Scientist: The target is a VCBS repeat-containing protein from Alteromonadales, possibly just one domain of it: MDQNFAKRVPPQLALIISKDDERRLVVATNWDEMSHIVKVEAIDETSAIFVDNSGGSQRLNIRAKGDYNGDGIEDMLLSTSNTVEGGSYHSVDYFILTRLSSEASFTLLKQW

The starting design is an 85-residue minibinder: GDYEYEVIKITATVNDNGELESVEQDKPDDDVTATIKKDDNGKKYVEIEMYVEDPDDGDLDRIILRLKARKNGIFTIFKPKKKKQ

Here is the predicted structure of the unmutated complex.
């Protein structure tokens, strides 16, 4: 996973804390546009840390891969573990992402 | 550094009529189960129940996946292992 991955996944993966974040989410097209990812630290093939420009840090983990919706194209279950520099904020979110082809950007099937 | 995770594979088998016949998990795990269930319309699906630990605070989250299996397939679960102390 690298910085280009954030440009190919939905903006809902971003850390959403404020009303301003919620308003920006309505118009954002991808995670990078929402968060302005400035650094990606790869841990292994299934995890990386994405650092935004506002002190947010999100550890992304691929939890499962497979054809979740039966369309023959591999989908992903992801989690984000979210923290903010200098604060006590912490949350975990889960996402199922799909795409229409191997070259397409991912779209959100489910979030919780 | 070396990263530790466990790979668990769940294989779904679908018959020639497109009906889910079986699901098999390649290794037992207390935090991962896969079963065949029926929805309200009587359609079969694979339900995967998994528990995921947040490495920062130790909270254990319960994740339920309901998977359509219209053909044979393998679902791969990546379960992180805690480092030994």
């Amino acid at each position: 996973m690298d910085q280009n991955f954030a440009k190919r996944v939905p903006p809902q993966l971003a850390l959403i804390i404020s009303k301003d974040d919620e308003r920006r989410l309505v118009v954002a097209t991808n995670w990078d546009e929402m968060s302005h990812i400035v650094k990606v630290e790869a841990i292994d093939e299934t995890s990386a840390i994405f650092v935004d420009n506002s002190g947010g840090s999100q550890r992304l983990n691929i939890r499962a891969k497979g054809d979740y919706n039966g369309d023959g194209i591999e989908d992903m279950l992801l989690s984000t573990s979210n923290t903010v520099e200098g604060g006590s904020y912490h949350s975990v979110d889960y996402f199922i992402l799909t795409r229409l082809s191997s070259e397409a950007s991912f779209t959100l099937l489910k979030q919780w | 550094g070396d990263y530790e995770y466990e790979v668990i594979k769940i294989t779904a088998t679908v018959n020639d009529n497109g009906e889910l016949e079986s699901v098999e998990q390649d290794k037992p795990d207390d935090d991962v189960t896969a079963t065949i269930k029926k929805d309200d319309n009587g359609k079969k699906y694979v339900e995967i129940e998994m528990y995921v630990e947040d490495p920062d605070d130790g909270d254990l989250d319960r994740i339920i996946l309901r998977l359509k299996a219209r053909k044979n397939g393998i679902f791969t679960i990546f379960k992180p292992k805690k480092k030994k102390q």

What does the site look like?

Colleague: Every structure here is computed, so every effect on binding is a prediction, not a measurement. The target offers a strand running through I62 to G66, a loop from D67 to G72, and a hydrophobic patch of L77, Y94 and W112. The binder's sixth strand pairs with that target strand, while its fifth lays I63, L65 and L67 against the patch and the target's Y68.

Scientist: The first trial is Y5Q, in the binder's first strand. Does it give the target a stronger partner?

Colleague: Yes, a stronger one is predicted. The tyrosine only grazes the target's D44 and T46, and glutamine grazes T46, while binder V52 gains contact with target Y94. A smaller polar side chain may suit this polar edge better. Y5Q is carried forward.

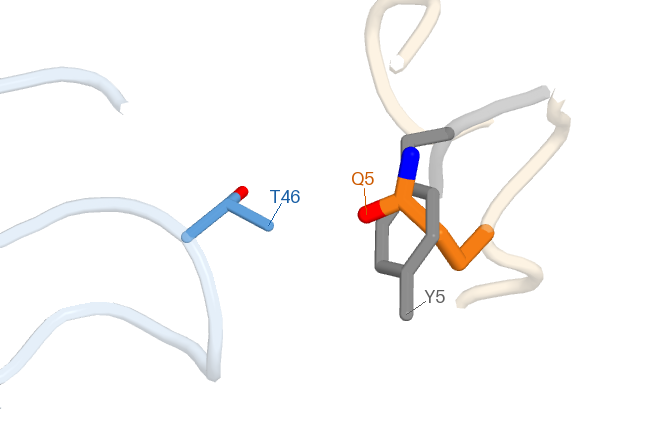
Y5Q near target T46, with the old binder laid onto the new pose; in close-ups the old side chain is gray, the new one orange and the target's residues blue. The close-ups each come from a single predicted structure, whose polar contacts are dashed; the text counts only contacts that most of the models share.

Scientist: What verdict would you give Q5Y with the loop replacement P55D?

Colleague: Unfavourable; predicted binding goes down. The restored tyrosine rests on target D44 and T46. Aspartate trades proline's packing on target R59 for a salt bridge and hydrogen-bonds to target S81, but binder D56 loses its own bond to S81. Undoing Y5Q may explain the drop. Neither is kept.

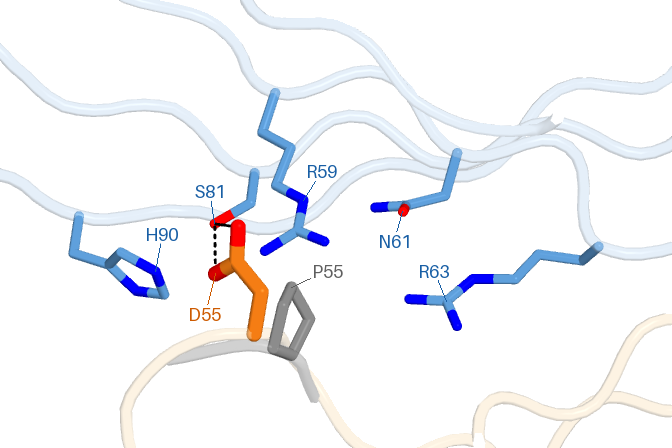
P55D beside target R59, S81 and H90.

Scientist: Does the variant with L67Q in strand five and F75M in strand six lose affinity?

Colleague: Yes, the predicted loss is large. Glutamine still meets target Y68 and adds D67, but methionine gives up phenylalanine's contacts with target A64 and K65, touching G66 and Y68. Binder K68 also loses its backbone hydrogen bond to Y68. Either the added polarity or the missing ring could be responsible, and both replacements are dropped.

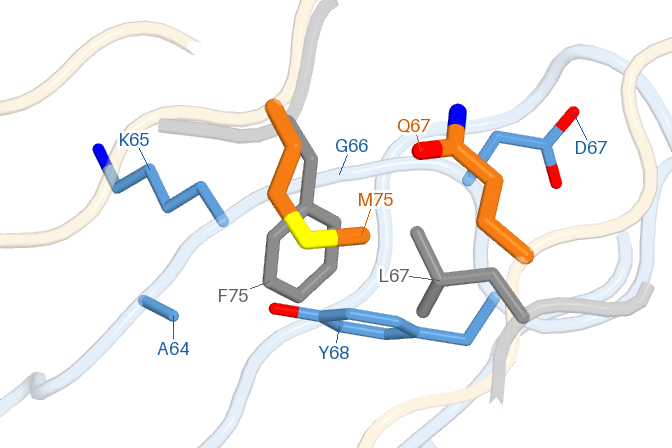
F75M and L67Q along target A64 to Y68.

Scientist: How does L67K with the loop replacement R70Y stack up against the best design so far?

Colleague: Behind it, in the models. Lysine keeps leucine's contact with target Y68 and hydrogen-bonds to the target's D67 backbone; tyrosine touches target G70 as arginine does. Binder E53 and D56 lose hydrogen bonds. Both polar replacements at binder position 67 accompany losses, suggesting a hydrophobic preference, though neither comes alone.

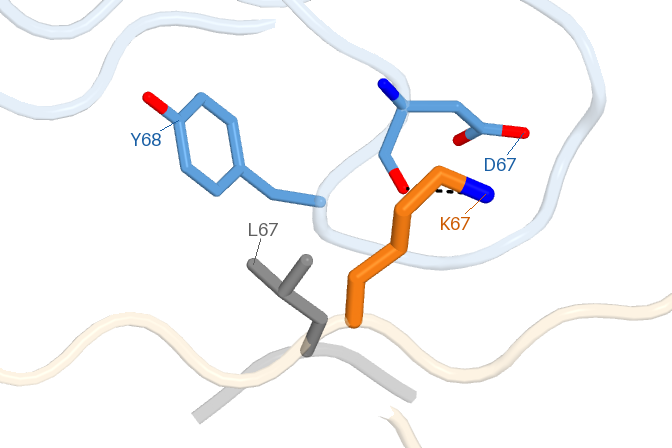
L67K beside target D67 and Y68.

Scientist: Can you tell me whether F78Y, in strand six, improves or worsens binding?

Colleague: It is predicted to worsen it. Either ring lies across target T46 and I62 to K65, with the backbone bonded to R63. Binder Q5 gains a hydrogen bond to target D44, but binder E53 and K68 lose backbone bonds to target R63 and Y68. Perhaps accommodating the hydroxyl nudges the binder, so phenylalanine stays.

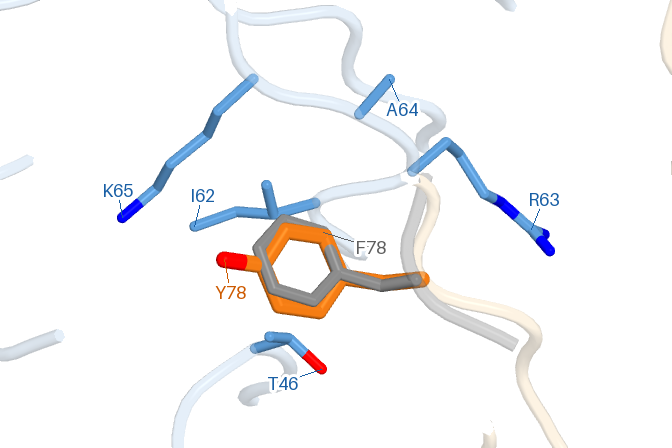
F78Y against target T46 and I62 to K65.

Scientist: Which direction does binding move with two loop replacements, D57T and K71R?

Colleague: Upward, by prediction. Threonine packs on target H90, where aspartate has no lasting contact. Lysine only brushes target G72, whereas arginine rests on it and hydrogen-bonds to the G70 backbone, a natural partner for a guanidinium group. Binder D54 also gains bonds to target S81 and H90. The credit cannot be divided, and both join the best design so far.

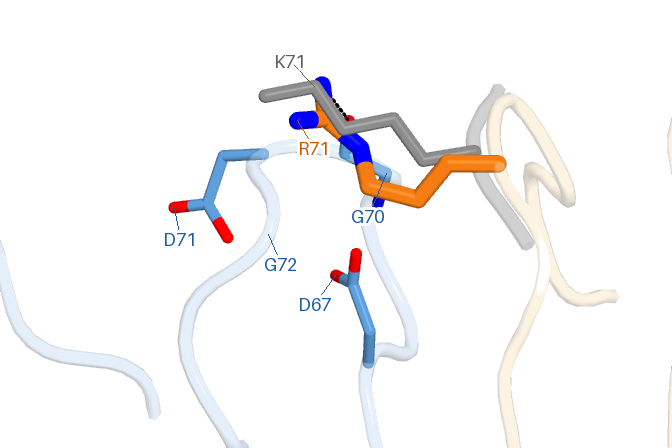
K71R beside target D67, G70, D71 and G72.

Scientist: Does R66D, in strand five, make a stronger partner than that design?

Colleague: No, an equivalent one is predicted. Both side chains hardly reach target Y68, which probably explains why reversing the charge matters so little. Arginine stays.

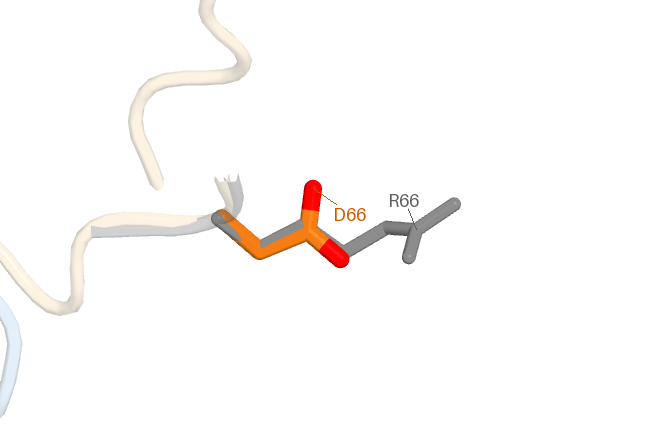
R66D, with no target residue close enough to be drawn.

Scientist: And your verdict on D56N in a loop with T76E in strand six?

Colleague: Neutral; computed binding is flat. Asparagine keeps the hydrogen bond to target S81 but loses the salt bridge to R59. Glutamate keeps threonine's backbone bond to target K65, while sitting near the like charge of target E74. The salt bridge appears dispensable in this pairing, but neither replacement is adopted.

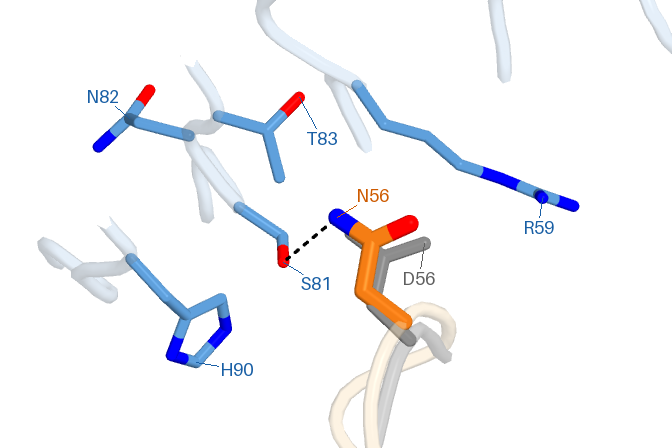
D56N near target R59, S81 and H90.

Scientist: Does I63V, in strand five, cost affinity?

Colleague: No, predicted affinity is preserved. Valine packs on target Y94 and W112 just as isoleucine does, so a slightly smaller branched hydrophobe seems sufficient. Isoleucine is retained.

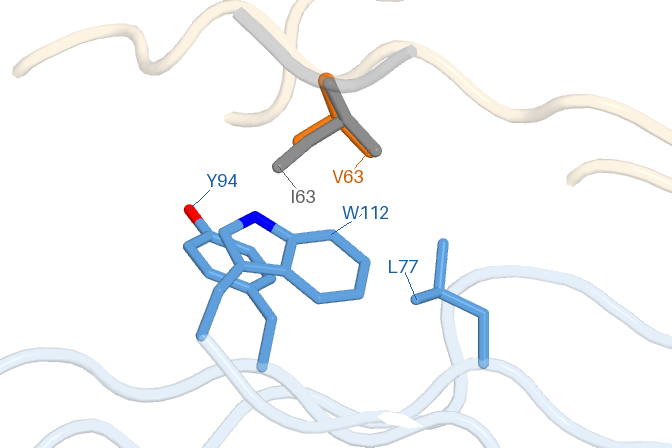
I63V against target L77, Y94 and W112.

Scientist: How does D54L, in strand four, with I63D compare with the best design so far?

Colleague: It is modelled far behind. Leucine loses aspartate's hydrogen bonds to target S81 and H90 and its contact with V92. The new aspartate loses isoleucine's hold on target Y94 and W112, and the whole binder shifts. A charge is probably unwelcome on that aromatic patch, though D54L may contribute.

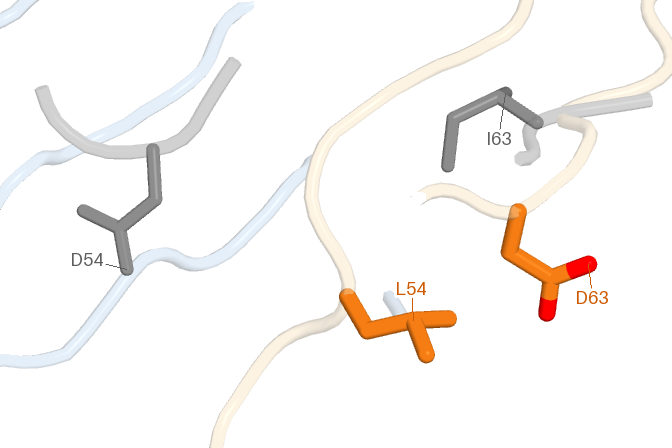
D54L and I63D, with the old binder laid onto the new pose and no target residue close enough to be drawn.

Scientist: Does E53T, in strand four, with I63F improve or worsen binding?

Colleague: The pair is expected to worsen it. Threonine preserves the backbone hydrogen bond to target R63, and phenylalanine still meets target Y94 and W112. Binder P55 slips off target S81. The ring may be too bulky, but these contacts do not settle the cause.

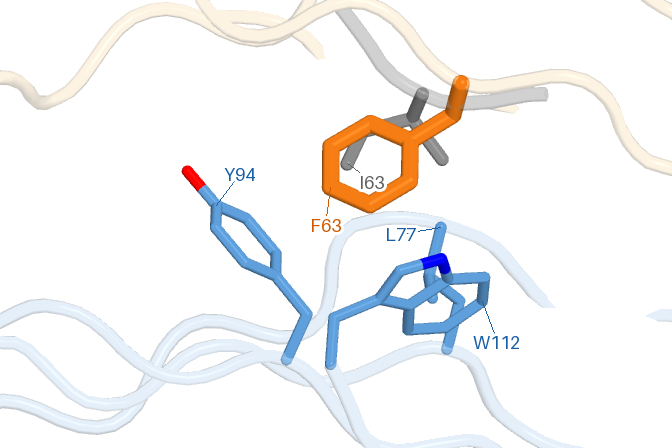
I63F against target L77, Y94 and W112.

Scientist: Which way does binding go with R71Y and T76Y?

Colleague: Nowhere; the prediction stays flat. Binder Y71 gives up arginine's hydrogen bond but spreads over target G70, D71 and G72, which may compensate. Binder Y76 keeps the bond to target K65, which needs only backbone atoms. Neither is carried forward.

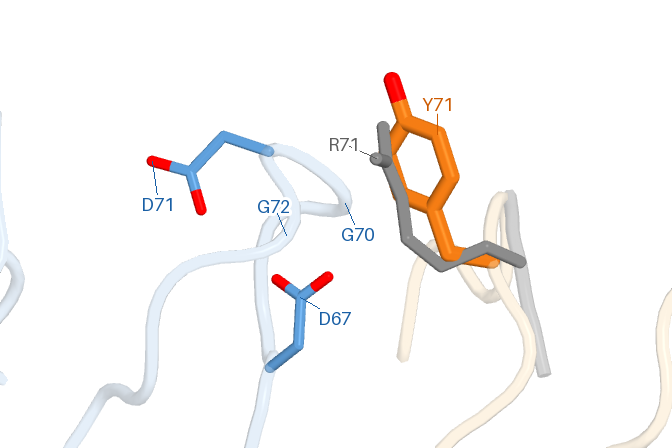
R71Y beside target D67, G70, D71 and G72.

Scientist: Would R71H with I74Y, in strand six, give the target a stronger partner?

Colleague: No, a weaker one is predicted. Histidine loses the bond to target G70 and only skims that loop, while tyrosine, like isoleucine, scarcely reaches target K65 and G66. Histidine may be too short to substitute for arginine, although I74Y could share the blame.

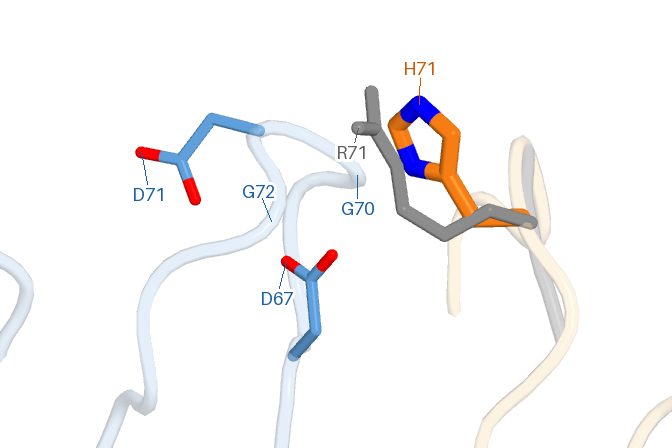
R71H near target D67, G70, D71 and G72.

Scientist: What is the verdict on F75L alone?

Colleague: Unfavourable; modelled binding falls. Leucine still covers target A64, K65 and G66, but binder K68 and R71 both lose hydrogen bonds to target G70. A flat ring over these backbone-rich residues may help seat the neighbouring binder loop, which would also fit the earlier trial containing methionine.

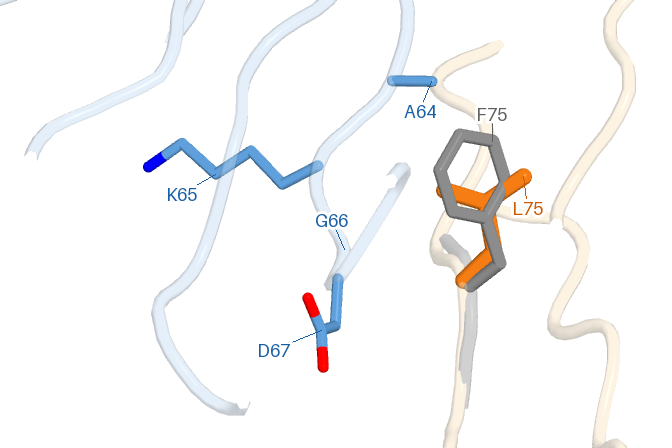
F75L against target A64 to D67.

Scientist: Does the variant with T57D and R71A lose affinity?

Colleague: Yes, a great deal in the prediction. Aspartate loses threonine's contact with target H90, and alanine loses arginine's with target G70 and G72. Binder D54's bonds to target S81 and H90 go too. Both loops loosen their hold at once, which plausibly explains the size of the drop.

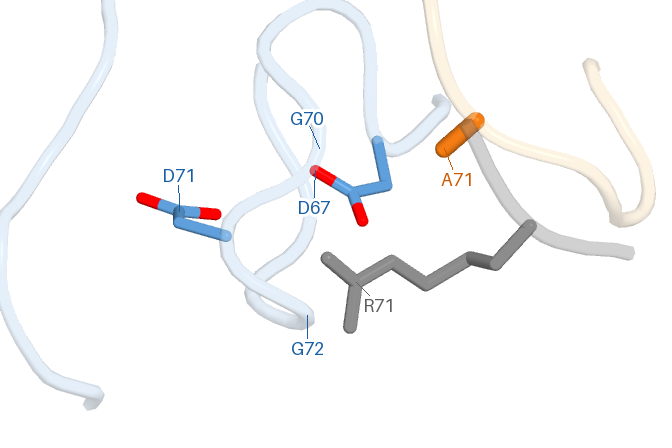
R71A near target D67, G70, D71 and G72.

Scientist: How does A69V in a loop with K79L in strand six stack up?

Colleague: Ahead of the best design so far, as computed. Neither position has a lasting target contact before or after. Binder D56 gains a hydrogen bond to target H90 and binder P80 settles on target R63, while binder E53 and D54 lose hydrogen bonds. Any benefit seems indirect, and the contacts do not explain it. Both are kept.

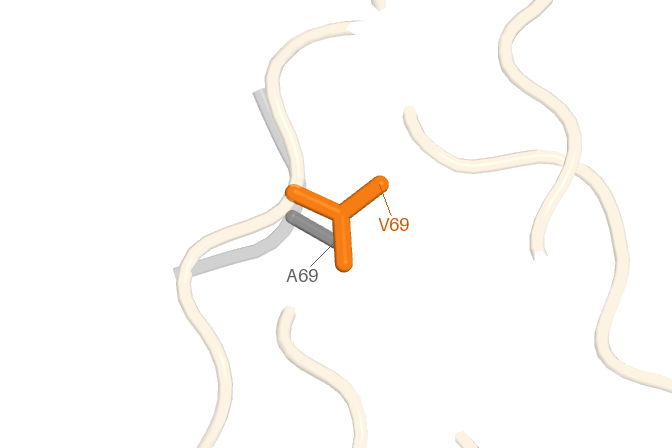
A69V, with no target residue close enough to be drawn.

Scientist: Do F78V and P80R, both in strand six, improve or worsen binding?

Colleague: They are predicted to worsen it sharply. Valine keeps target T46 and R63, including the backbone bond, but loses I62, A64 and K65. Arginine exchanges proline's contact with target R63 for a salt bridge to D44 and a hydrogen bond to S47. Those polar gains apparently cannot offset the lost packing, so neither is kept.

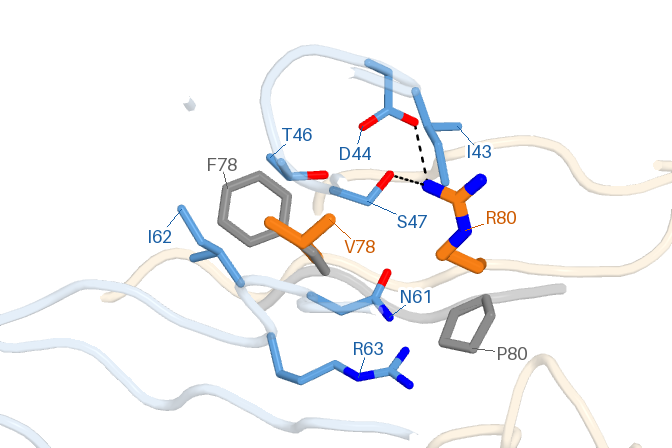
F78V and P80R near target D44, T46, S47, I62 and R63.

Scientist: Which design is best overall?

Colleague: The one carrying Y5Q, D57T, A69V, K71R and K79L, predicted to bind far better than the start and with a confidently modelled interface: GDYEQEVIKITATVNDNGELESVEQDKPDDDVTATIKKDDNGKKYVEIEMYVEDPDTGDLDRIILRLKVRRNGIFTIFLPKKKKQ

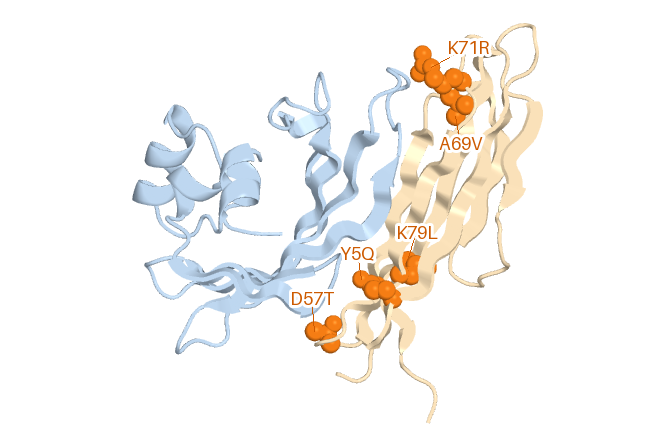
The final complex, with the target pale blue, the binder pale orange and the side chains that differ from the start as orange spheres.

Scientist: So what does this target want from a binder?

Colleague: The predictions favor backbone pairing from binder positions 76 and 78 to target K65 and R63, and from binder 68 to the target's Y68 loop. They favor phenylalanine at binder 75 and 78, isoleucine or valine at 63 against target Y94 and W112, and leucines at 65 and 67 beside target Y68. At the edges of the binder, they favor glutamine at 5 and, on evidence from paired replacements, threonine at 57 and a large side chain such as arginine at 71. Binder positions 66 and 76 look tolerant. They argue against polar residues at 63 or 67, altering either phenylalanine, and trading broad packing for a new salt bridge.